# Mutating a minibinder against a putative acetyltransferase

The target is a putative acetyltransferase from Planctomycetota, possibly one domain of a larger protein. The site spans its N-terminal strand, a nearby helix and the arginine-rich loop leading into that helix.

Target sequence: MLDIRPMTIGDLALGRRLVAQAGWNQLEADWRRQMELQPDGGFVAELDGVGVGTVTTCRFGPVAWIAMMLVDEAYRGRGIGRALMVRALESLNANGVRSVRLDATPLGRPLYESLGFVAEATFDRYRGVLPPAAEQSGEPMARKADPLDLDAAIALDREVTGTDRGRLIRSLADEHPDSLRVAGEPGRVAGFLLSRPGRSARQIGPCLGDERAGPALLADARSRYAGEAVILDVPAANAPAAAQVRSWGLRAERELLRMGRGPRVAEDPRRIWAGSGPEKG

Starting minibinder, 93 residues: DELRKRLLKEAKEEVRKEYKNVKILATLPLRFRAIDPKLPPRLGFNILIEDKDGKYQLIIAIFEHDGELKLENGMEVSEEDAEKRLEFYEVEN

Co-folded model of the target and the binder:
């Protein structure tokens, strides 16, 4: 008997086990954030009462993200992932979601295509240890956020991503307030950056901004996190961002395929310098 | 147990209606549990078939609470993955 049931806080141990098995970077805090943002959005696959798979959904009005699609490697090839996806899509449809998005690994791509997902964009995950800070890496354009900046950053995020992700941006900023960096005048944000710790590397992102703010925010992050292992998810369509992180010795370790189902969401990848992570784009 | 047998028979009949001249190879009982724990689970099946062209497909059949059967479109699976399901699913004679 394959059971697909709602995820609860009691499933954190399963989530942690599957993340570790996959070699992914998420911490328990990332699972807790997902459950706080969308308490009814997670599902678990059980085989004879044993947890063997997960999927999460997060709704942002008419747009939703599917993430954390993990099946225990000993149980792959048995239709578990498809059953999880069918349940997730059913839930999203019942809640009026029009557009569903995800970032696919190569392993998951055939499943998502079978469910009507189509390729929309490519992101490359860059990884490495940030080099020692240069004396001039302290770019005067990037600064600590002012109390007025969070709403402006949320407005910029909506403009760039085509998705009302304010709840996500506020949650990340509340969890890691010292990581919130901005470019522009107080209350008028030309760009912003957030970061958070991970299992093996600090996730740098989201970082959104124009052609001047983006490079300045990334240079600021290099200075602030010098000597740390980091990851950044950079759109292939943002060649300047890729060039910048490569100049630091970071290497693309894998490709993420952004896929969508339903009406296309208009996002501006040239203003995305680093995604927030594959969980929510 | 008698309910599951009846529902499986219904699911197979609908699959044969949608996929003419198919061979139903194996099934796995499926259960979707509701978010509201007071609601009963919806019952269904993962169904492995071989179509008329010899391709293997996985179909998901779910019975709604009102008794309506819904089939998800088949997903083509590799011969290797079909063999894994024959080892794990209830094989049909």
């Amino acid at each position: 008997m394959l059971d697909i049931r709602p995820m609860t806080i009691g499933d954190l141990a399963l989530g942690r086990r599957l993340v570790a098995q996959a070699g992914w970077n998420q911490l328990e805090a990332d699972w807790r954030r997902q459950m706080e943002l969308q308490p009814d959005g997670g599902f678990v696959a059980e085989l004879d009462g044993v947890g063997v798979g997960t999927v999460t959904t997060c709704r942002f009005g008419p747009v939703a993200w599917i993430a954390m699609m993990l099946v225990d490697e000993a149980y792959r090839g048995r239709g578990i992932g498809r059953a999880l996806m069918v349940r997730a899509l059913e839930s999203l449809n019942a809640n009026g979601v029009r557009s569903v998005r995800l970032d696919a690994t190569p392993l998951g791509r055939p499943l998502y295509e079978s469910l009507g997902f189509v390729a929309e964009a490519t992101f490359d995950r860059y990884r490495g240890v940030l080099p020692p800070a240069a004396e001039q890496s302290g770019e005067p354009m990037a600064r600590k956020a002012d109390p007025l900046d969070l709403d402006a950053a949320i407005a910029l995020d909506r403009e760039v991503t085509g998705t009302d992700r304010g709840r996500l941006i506020r949650s990340l900023a509340d969890e890691h307030p010292d990581s919130l960096r901005v470019a522009g005048e107080p209350g008028r944000v030309a760009g912003f950056l957030l970061s958070r710790p991970g299992r093996s590397a600090r996730q740098i992102g989201p970082c959104l901004g124009d052609e001047r703010a983006g490079p300045a925010l990334l240079a600021d992050a290099r200075s602030r996190y010098a000597g740390e292992a980091v990851i950044l998810d950079v759109p292939a369509a943002n060649a300047p961002a890729a060039a910048q992180v490569r100049s630091w010795g970071l290497r693309a370790e894998r490709e993420l395929l952004r896929m969508g189902r339903g009406p296309r969401v208009a996002e501006d990848p040239r203003r995305i310098w680093a995604g927030s992570g594959p969980e929510k784009g | 147990d008698e309910l599951r047998k009846r529902l499986l028979k219904e699911a197979k009949e609908e699959v044969r209606k949608e996929y003419k001249n198919v061979k139903i190879l194996a099934t796995l009982p499926l259960r979707f549990r509701a978010i509201d724990p007071k609601l009963p689970p919806r019952l269904g099946f993962n169904i492995l078939i071989e179509d008329k062209d010899g391709k293997y497909q996985l179909i998901i059949a779910i019975f709604e609470h009102d008794g309506e059967l819904k089939l998800e479109n088949g997903m083509e699976v590799s011969e290797e993955d079909a063999e894994k399901r024959l080892e794990f699913y209830e094989v049909e004679n």

All structures and binding outcomes here are computed, and none is measured. Each mutant is built on and compared with the template, the best design so far.

## Arg31Lys

With Arg31Lys, predicted binding is essentially unchanged. Position 31 lies in the binder's first strand, and both residues form backbone hydrogen bonds with target Leu2 and Ile4 and pack against Met1 and Asp3. Lysine loses the salt bridge to Asp3, but new contacts from binder Arg33 to target Asp3 and Arg87 may compensate. The starting design remains the template.

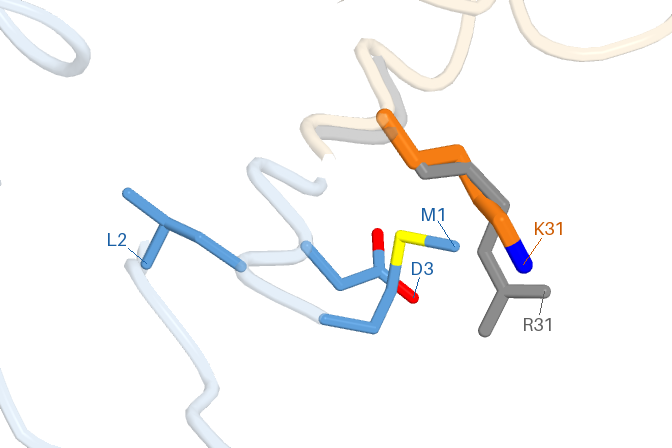
Arg31Lys beside target Met1, Leu2 and Asp3, with the old side chain gray, the new one orange and target residues blue. The close-ups each come from a single predicted structure, whose polar contacts are dashed; the discussion ignores those that don't recur across predictions.

## Arg33Glu, Ala34Ile and Asn73Leu

These three loop mutations are predicted to impair binding severely. In the template, Arg33 pairs its backbone with target Ile4 and lies against Arg5, Ala34 grazes Pro6, and Asn73 makes a backbone hydrogen bond to Arg82. The mutant cannot be placed reliably, so its contacts offer no explanation, and it is dropped.

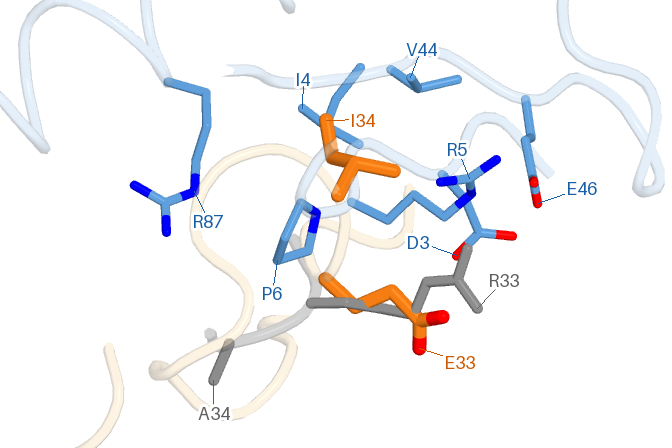
Arg33Glu and Ala34Ile, overlaid on the template's pose, near target Asp3, Ile4, Arg5 and Pro6.

## Arg31Lys, Asn73Leu and Phe88Glu

Predicted affinity falls with this combination. Lys31 keeps the salt bridge to target Asp3 here, and Leu73 keeps the backbone bond to Arg82. In the binder's second helix, Glu88 gains a salt bridge to target Arg78 but gives up phenylalanine's contact with Leu47. Lost hydrophobic packing is a plausible cause, though it is not isolated. The template stays.

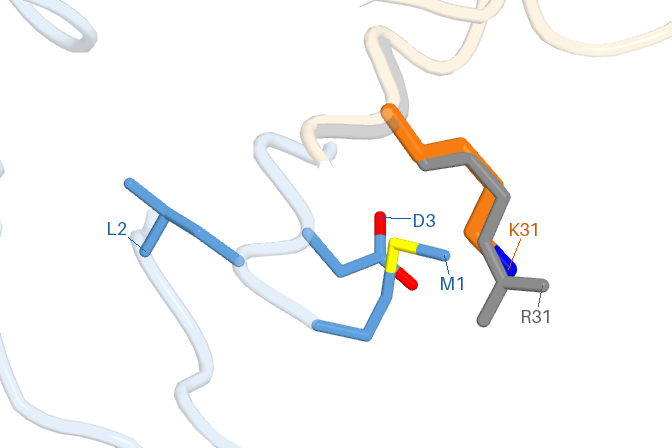
Arg31Lys with target Met1, Leu2 and Asp3.

## Arg33Thr, Ala34Pro and Phe88Leu

Together, these mutations are predicted to improve binding. Thr33 retains the contacts with target Ile4 and Arg5, adds a hydrogen bond to Asp3 and packs against Pro6. Pro34 scarcely meets the target but may stiffen the loop, while Leu88 covers target Leu47 and Arg78 as phenylalanine did. Binder Arg31 loses touch with target Met1. No single mutation can take the credit, and all three enter the template.

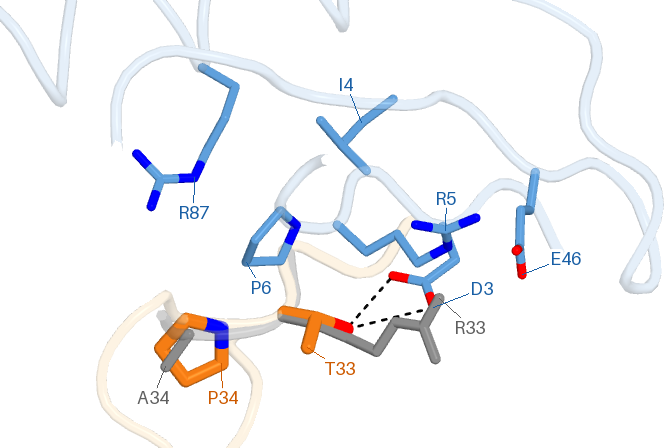
Arg33Thr and Ala34Pro near target Asp3, Ile4, Arg5 and Pro6.

## Arg31Glu, Ile35Met and Arg42Glu

This mutant is far less likely to bind, by the model, and is discarded. In the template, Arg31 and second-strand Arg42 form salt bridges with target Asp3 and Glu90, respectively, while loop residue Ile35 rests on Pro6, Asp40 and Phe43. No dependable pose emerges for the mutant. Reversing both charges could turn attraction into repulsion, even though Arg42 also lies near target Arg87.

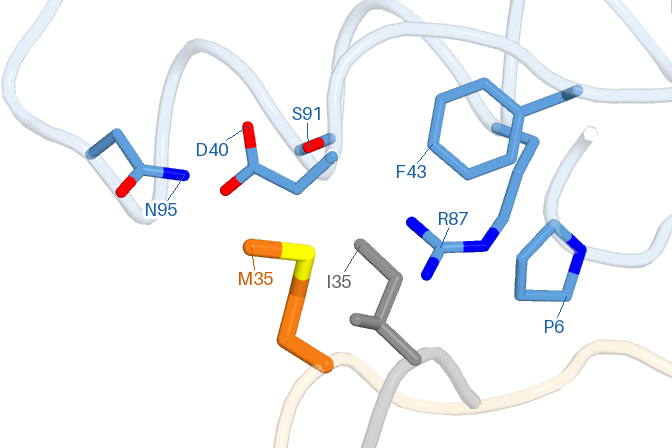
Ile35Met, overlaid on the template's pose, near target Pro6, Asp40 and Phe43.

## Asn73Ser

Asn73Ser leaves predicted binding about the same. The hydrogen bond from this loop position to target Arg82 uses the backbone and survives, which probably explains the tolerance. Asparagine is retained.

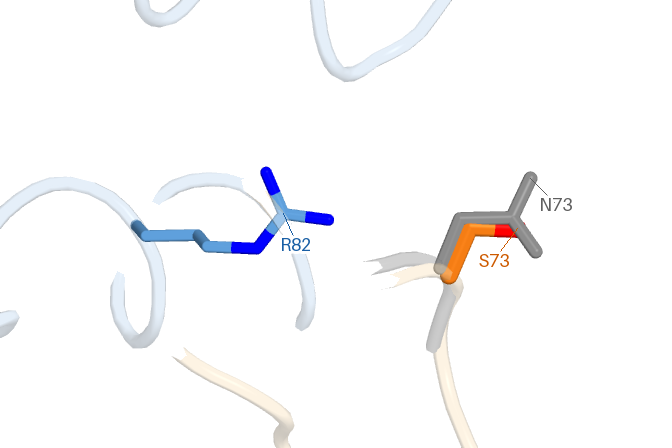
Asn73Ser beside target Arg82.

## Ile35Val

Predicted affinity hardly moves with Ile35Val. The shorter side chain still meets target Pro6 but no longer reaches Asp40 or Phe43, suggesting that those contacts add little. The template keeps isoleucine.

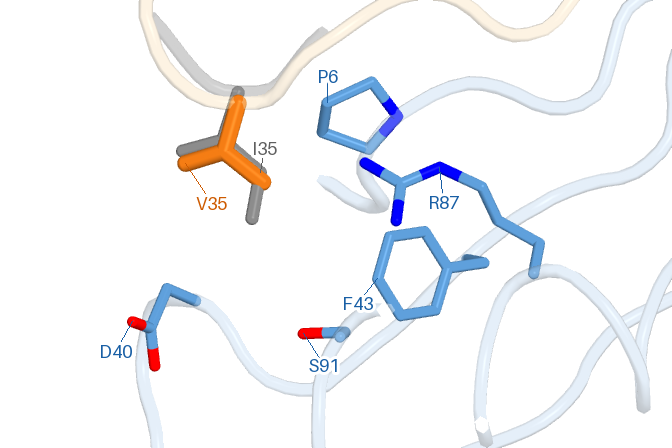
Ile35Val near target Pro6, Asp40 and Phe43.

## Leu28Gln, Arg31Gln and Glu64Ile

The modelled interface deteriorates sharply with these strand mutations. Gln28 still lies against target Leu2, but puts a polar group on a hydrophobic partner. Gln31 trades the salt bridge with target Asp3 for a neutral hydrogen bond. Ile64 removes a like-charge pairing with target Glu90 but makes no stable contact, and binder Glu72 now approaches Glu90 instead. Packing on target Val86, Phe43 and Leu47 also thins. The cause may be shared, and none of the mutations is kept.

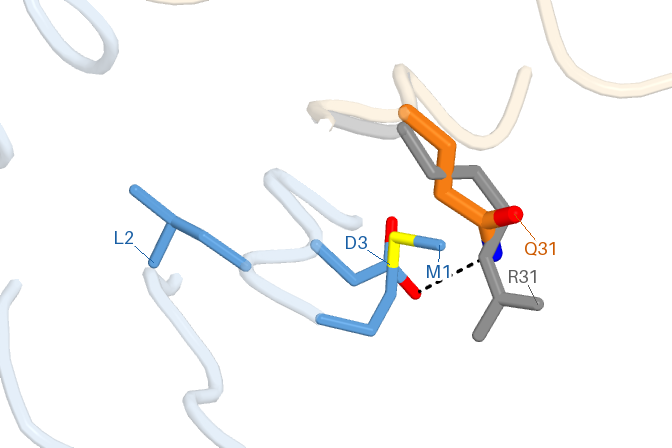
Arg31Gln beside target Met1, Leu2 and Asp3.

## Pro34Ile, Asp81Leu and Lys84Glu

Predicted binding is greatly reduced for this trio. Ile34, like proline, only brushes target Pro6. In the second helix, Leu81 moves closer against target Gly77, while Glu84 abandons lysine's packing on Arg78. Binder Leu28 and Ile35 also lose target Leu2 and Phe43, respectively. These scattered changes do not single out a cause, and the template stands.

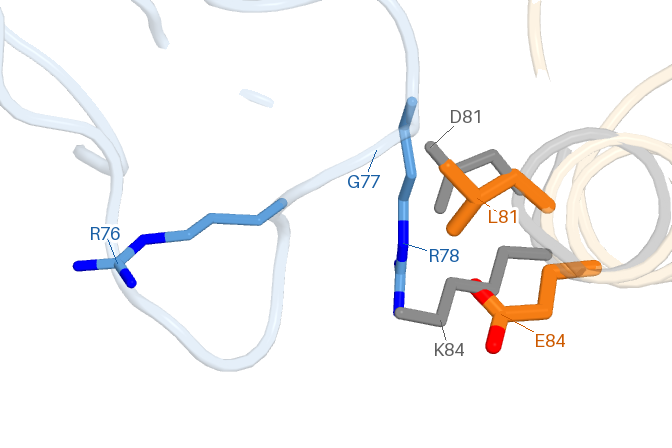
Lys84Glu and Asp81Leu near target Arg76, Gly77 and Arg78.

## Arg31Gly

On its own, Arg31Gly is predicted to impair binding heavily. The backbone bonds to target Leu2 and Ile4 persist, but both the packing and the salt bridge with Asp3 disappear. Strand pairing alone seems insufficient, and flexible glycine may also destabilize the strand. Arginine stays.

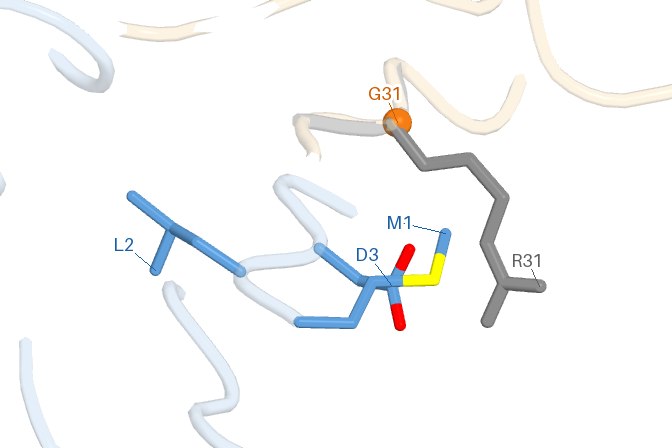
Arg31Gly beside target Met1, Leu2 and Asp3.

## Asn46Asp, Leu88Ile and Tyr89Phe

The model makes this mutant less likely to bind. Ile88 preserves the packing on target Leu47 and Arg78, while second-strand Asp46 remains only marginally in contact. Loop residue Phe89 lacks tyrosine's hydroxyl and loses the hydrogen bond to the backbone of target Arg78. That loss is a reasonable but unproven explanation. The set is not adopted.

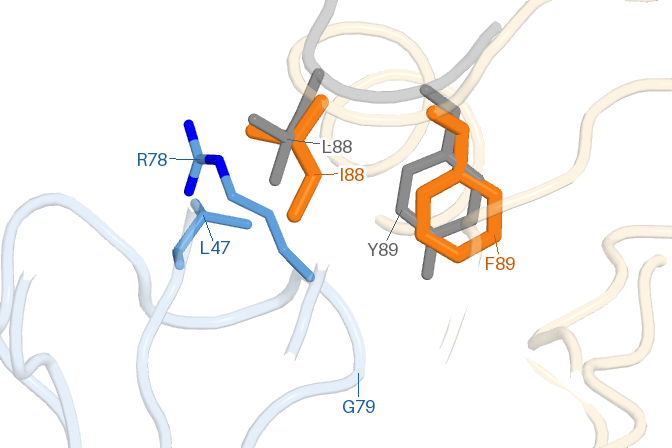
Leu88Ile and Tyr89Phe near target Leu47, Arg78 and Gly79.

## Arg31Tyr

Arg31Tyr lowers predicted affinity. Tyrosine maintains the strand pairing and packs on target Asp3, but cannot form a salt bridge. Elsewhere, the binder gains a contact with target Ala83 and loses packing on Met1, Phe43 and Leu47. Since lysine is tolerated, tyrosine is harmful and glycine much more so, both length and positive charge appear useful. The template is unchanged.

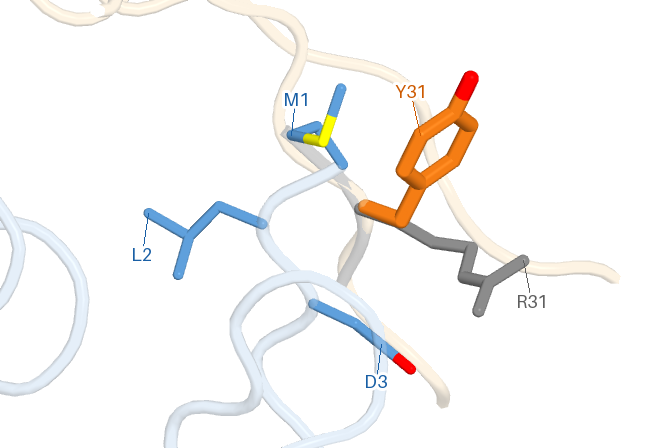
Arg31Tyr beside target Met1, Leu2 and Asp3.

## Phe32Trp, Leu58Tyr and Met75Gln

These mutations reduce predicted binding. In the first strand, Trp32 keeps phenylalanine's contacts with target Ile4, Val86 and Arg87 and extends to Glu90. Third-strand Tyr58 packs on target Arg78 and Gly79 and hydrogen-bonds to the Gly77 backbone, a bond that binder Arg85 loses. Loop residue Gln75 meets target Arg82, Leu111 and Ser114, as methionine did. The contacts do not explain the decline, though crowding or polarity beside Leu111 could contribute. All three are set aside.

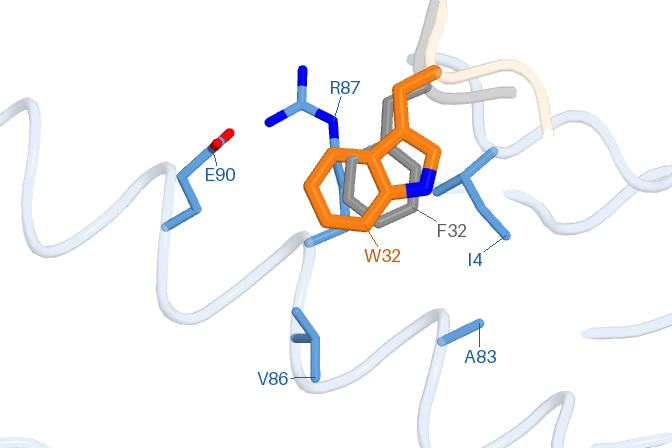
Phe32Trp among target Ile4, Val86, Arg87 and Glu90.

## Pro29Ser, Thr33Val and Glu87Arg

The modelled interface deteriorates in this mutant. First-strand Ser29 reproduces proline's contacts with target Met1 and Leu2, and helix position 87 stays peripheral to target Arg78. Val33 packs like threonine but has no hydroxyl to bond with target Asp3. Binder Phe32 also slips off target Val86. These losses may outweigh new contacts from binder Arg31 and Asn46 to target Met1 and Gly79. The template holds.

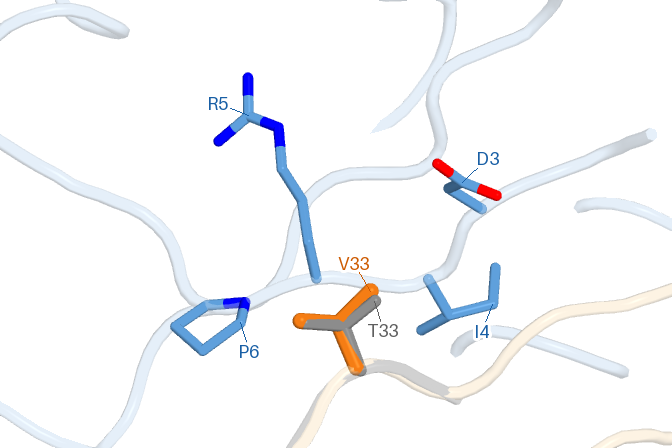
Thr33Val near target Asp3, Ile4, Arg5 and Pro6.

## Arg85Met

Predicted affinity rises with Arg85Met. This second-helix residue gives up its hydrogen bond to the backbone of target Gly77 but still packs on Arg78. Binder Asn46 gains a hydrogen bond to the target Gly79 backbone, and Leu58 settles against Arg82. Removing a positive charge beside these target arginines plausibly allows a closer fit. Met85 joins the template.

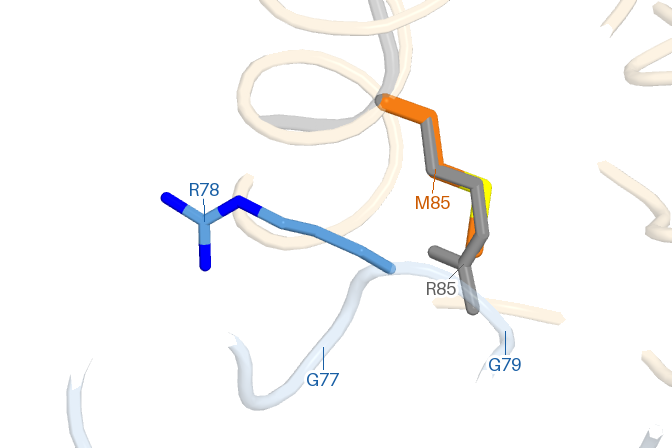
Arg85Met beside target Gly77, Arg78 and Gly79.

## The resulting design

The best design carries Arg33Thr, Ala34Pro, Arg85Met and Phe88Leu. It is predicted to bind far better than the starting design, with a confidently modelled interface.

Final sequence: DELRKRLLKEAKEEVRKEYKNVKILATLPLRFTPIDPKLPPRLGFNILIEDKDGKYQLIIAIFEHDGELKLENGMEVSEEDAEKMLELYEVEN

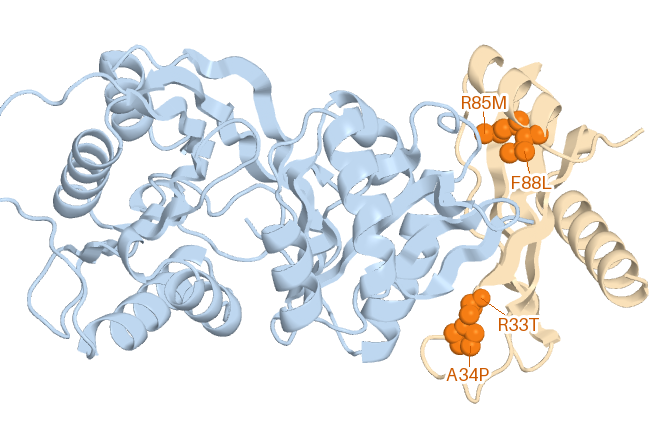
The final complex, with the target pale blue, the binder pale orange and side chains that differ from the start as orange spheres.

## What the target wants

The predictions favor backbone pairing of binder positions 29, 31 and 33 with target Leu2 and Ile4. Position 31 does best with a long, positive side chain beside target Asp3. Threonine at 33 bonds to the same aspartate, though its benefit is seen only alongside Pro34 and Leu88.

The best model places binder Phe32 against target Ile4 and Val86, Met75 against Leu111, and Arg42 opposite Glu90. Around target Arg78, the predictions favor uncharged Met85 and, less certainly, hydrophobic Leu88 and the hydroxyl of Tyr89. Positions 35 and 73 tolerate smaller, similar residues.

The clearest substitutions to avoid are glycine and tyrosine at 31. Combinations that put acids at 31, 33, 42, 84 or 88, or enlarge 32 and 58, are also disfavored, although their individual effects remain unresolved.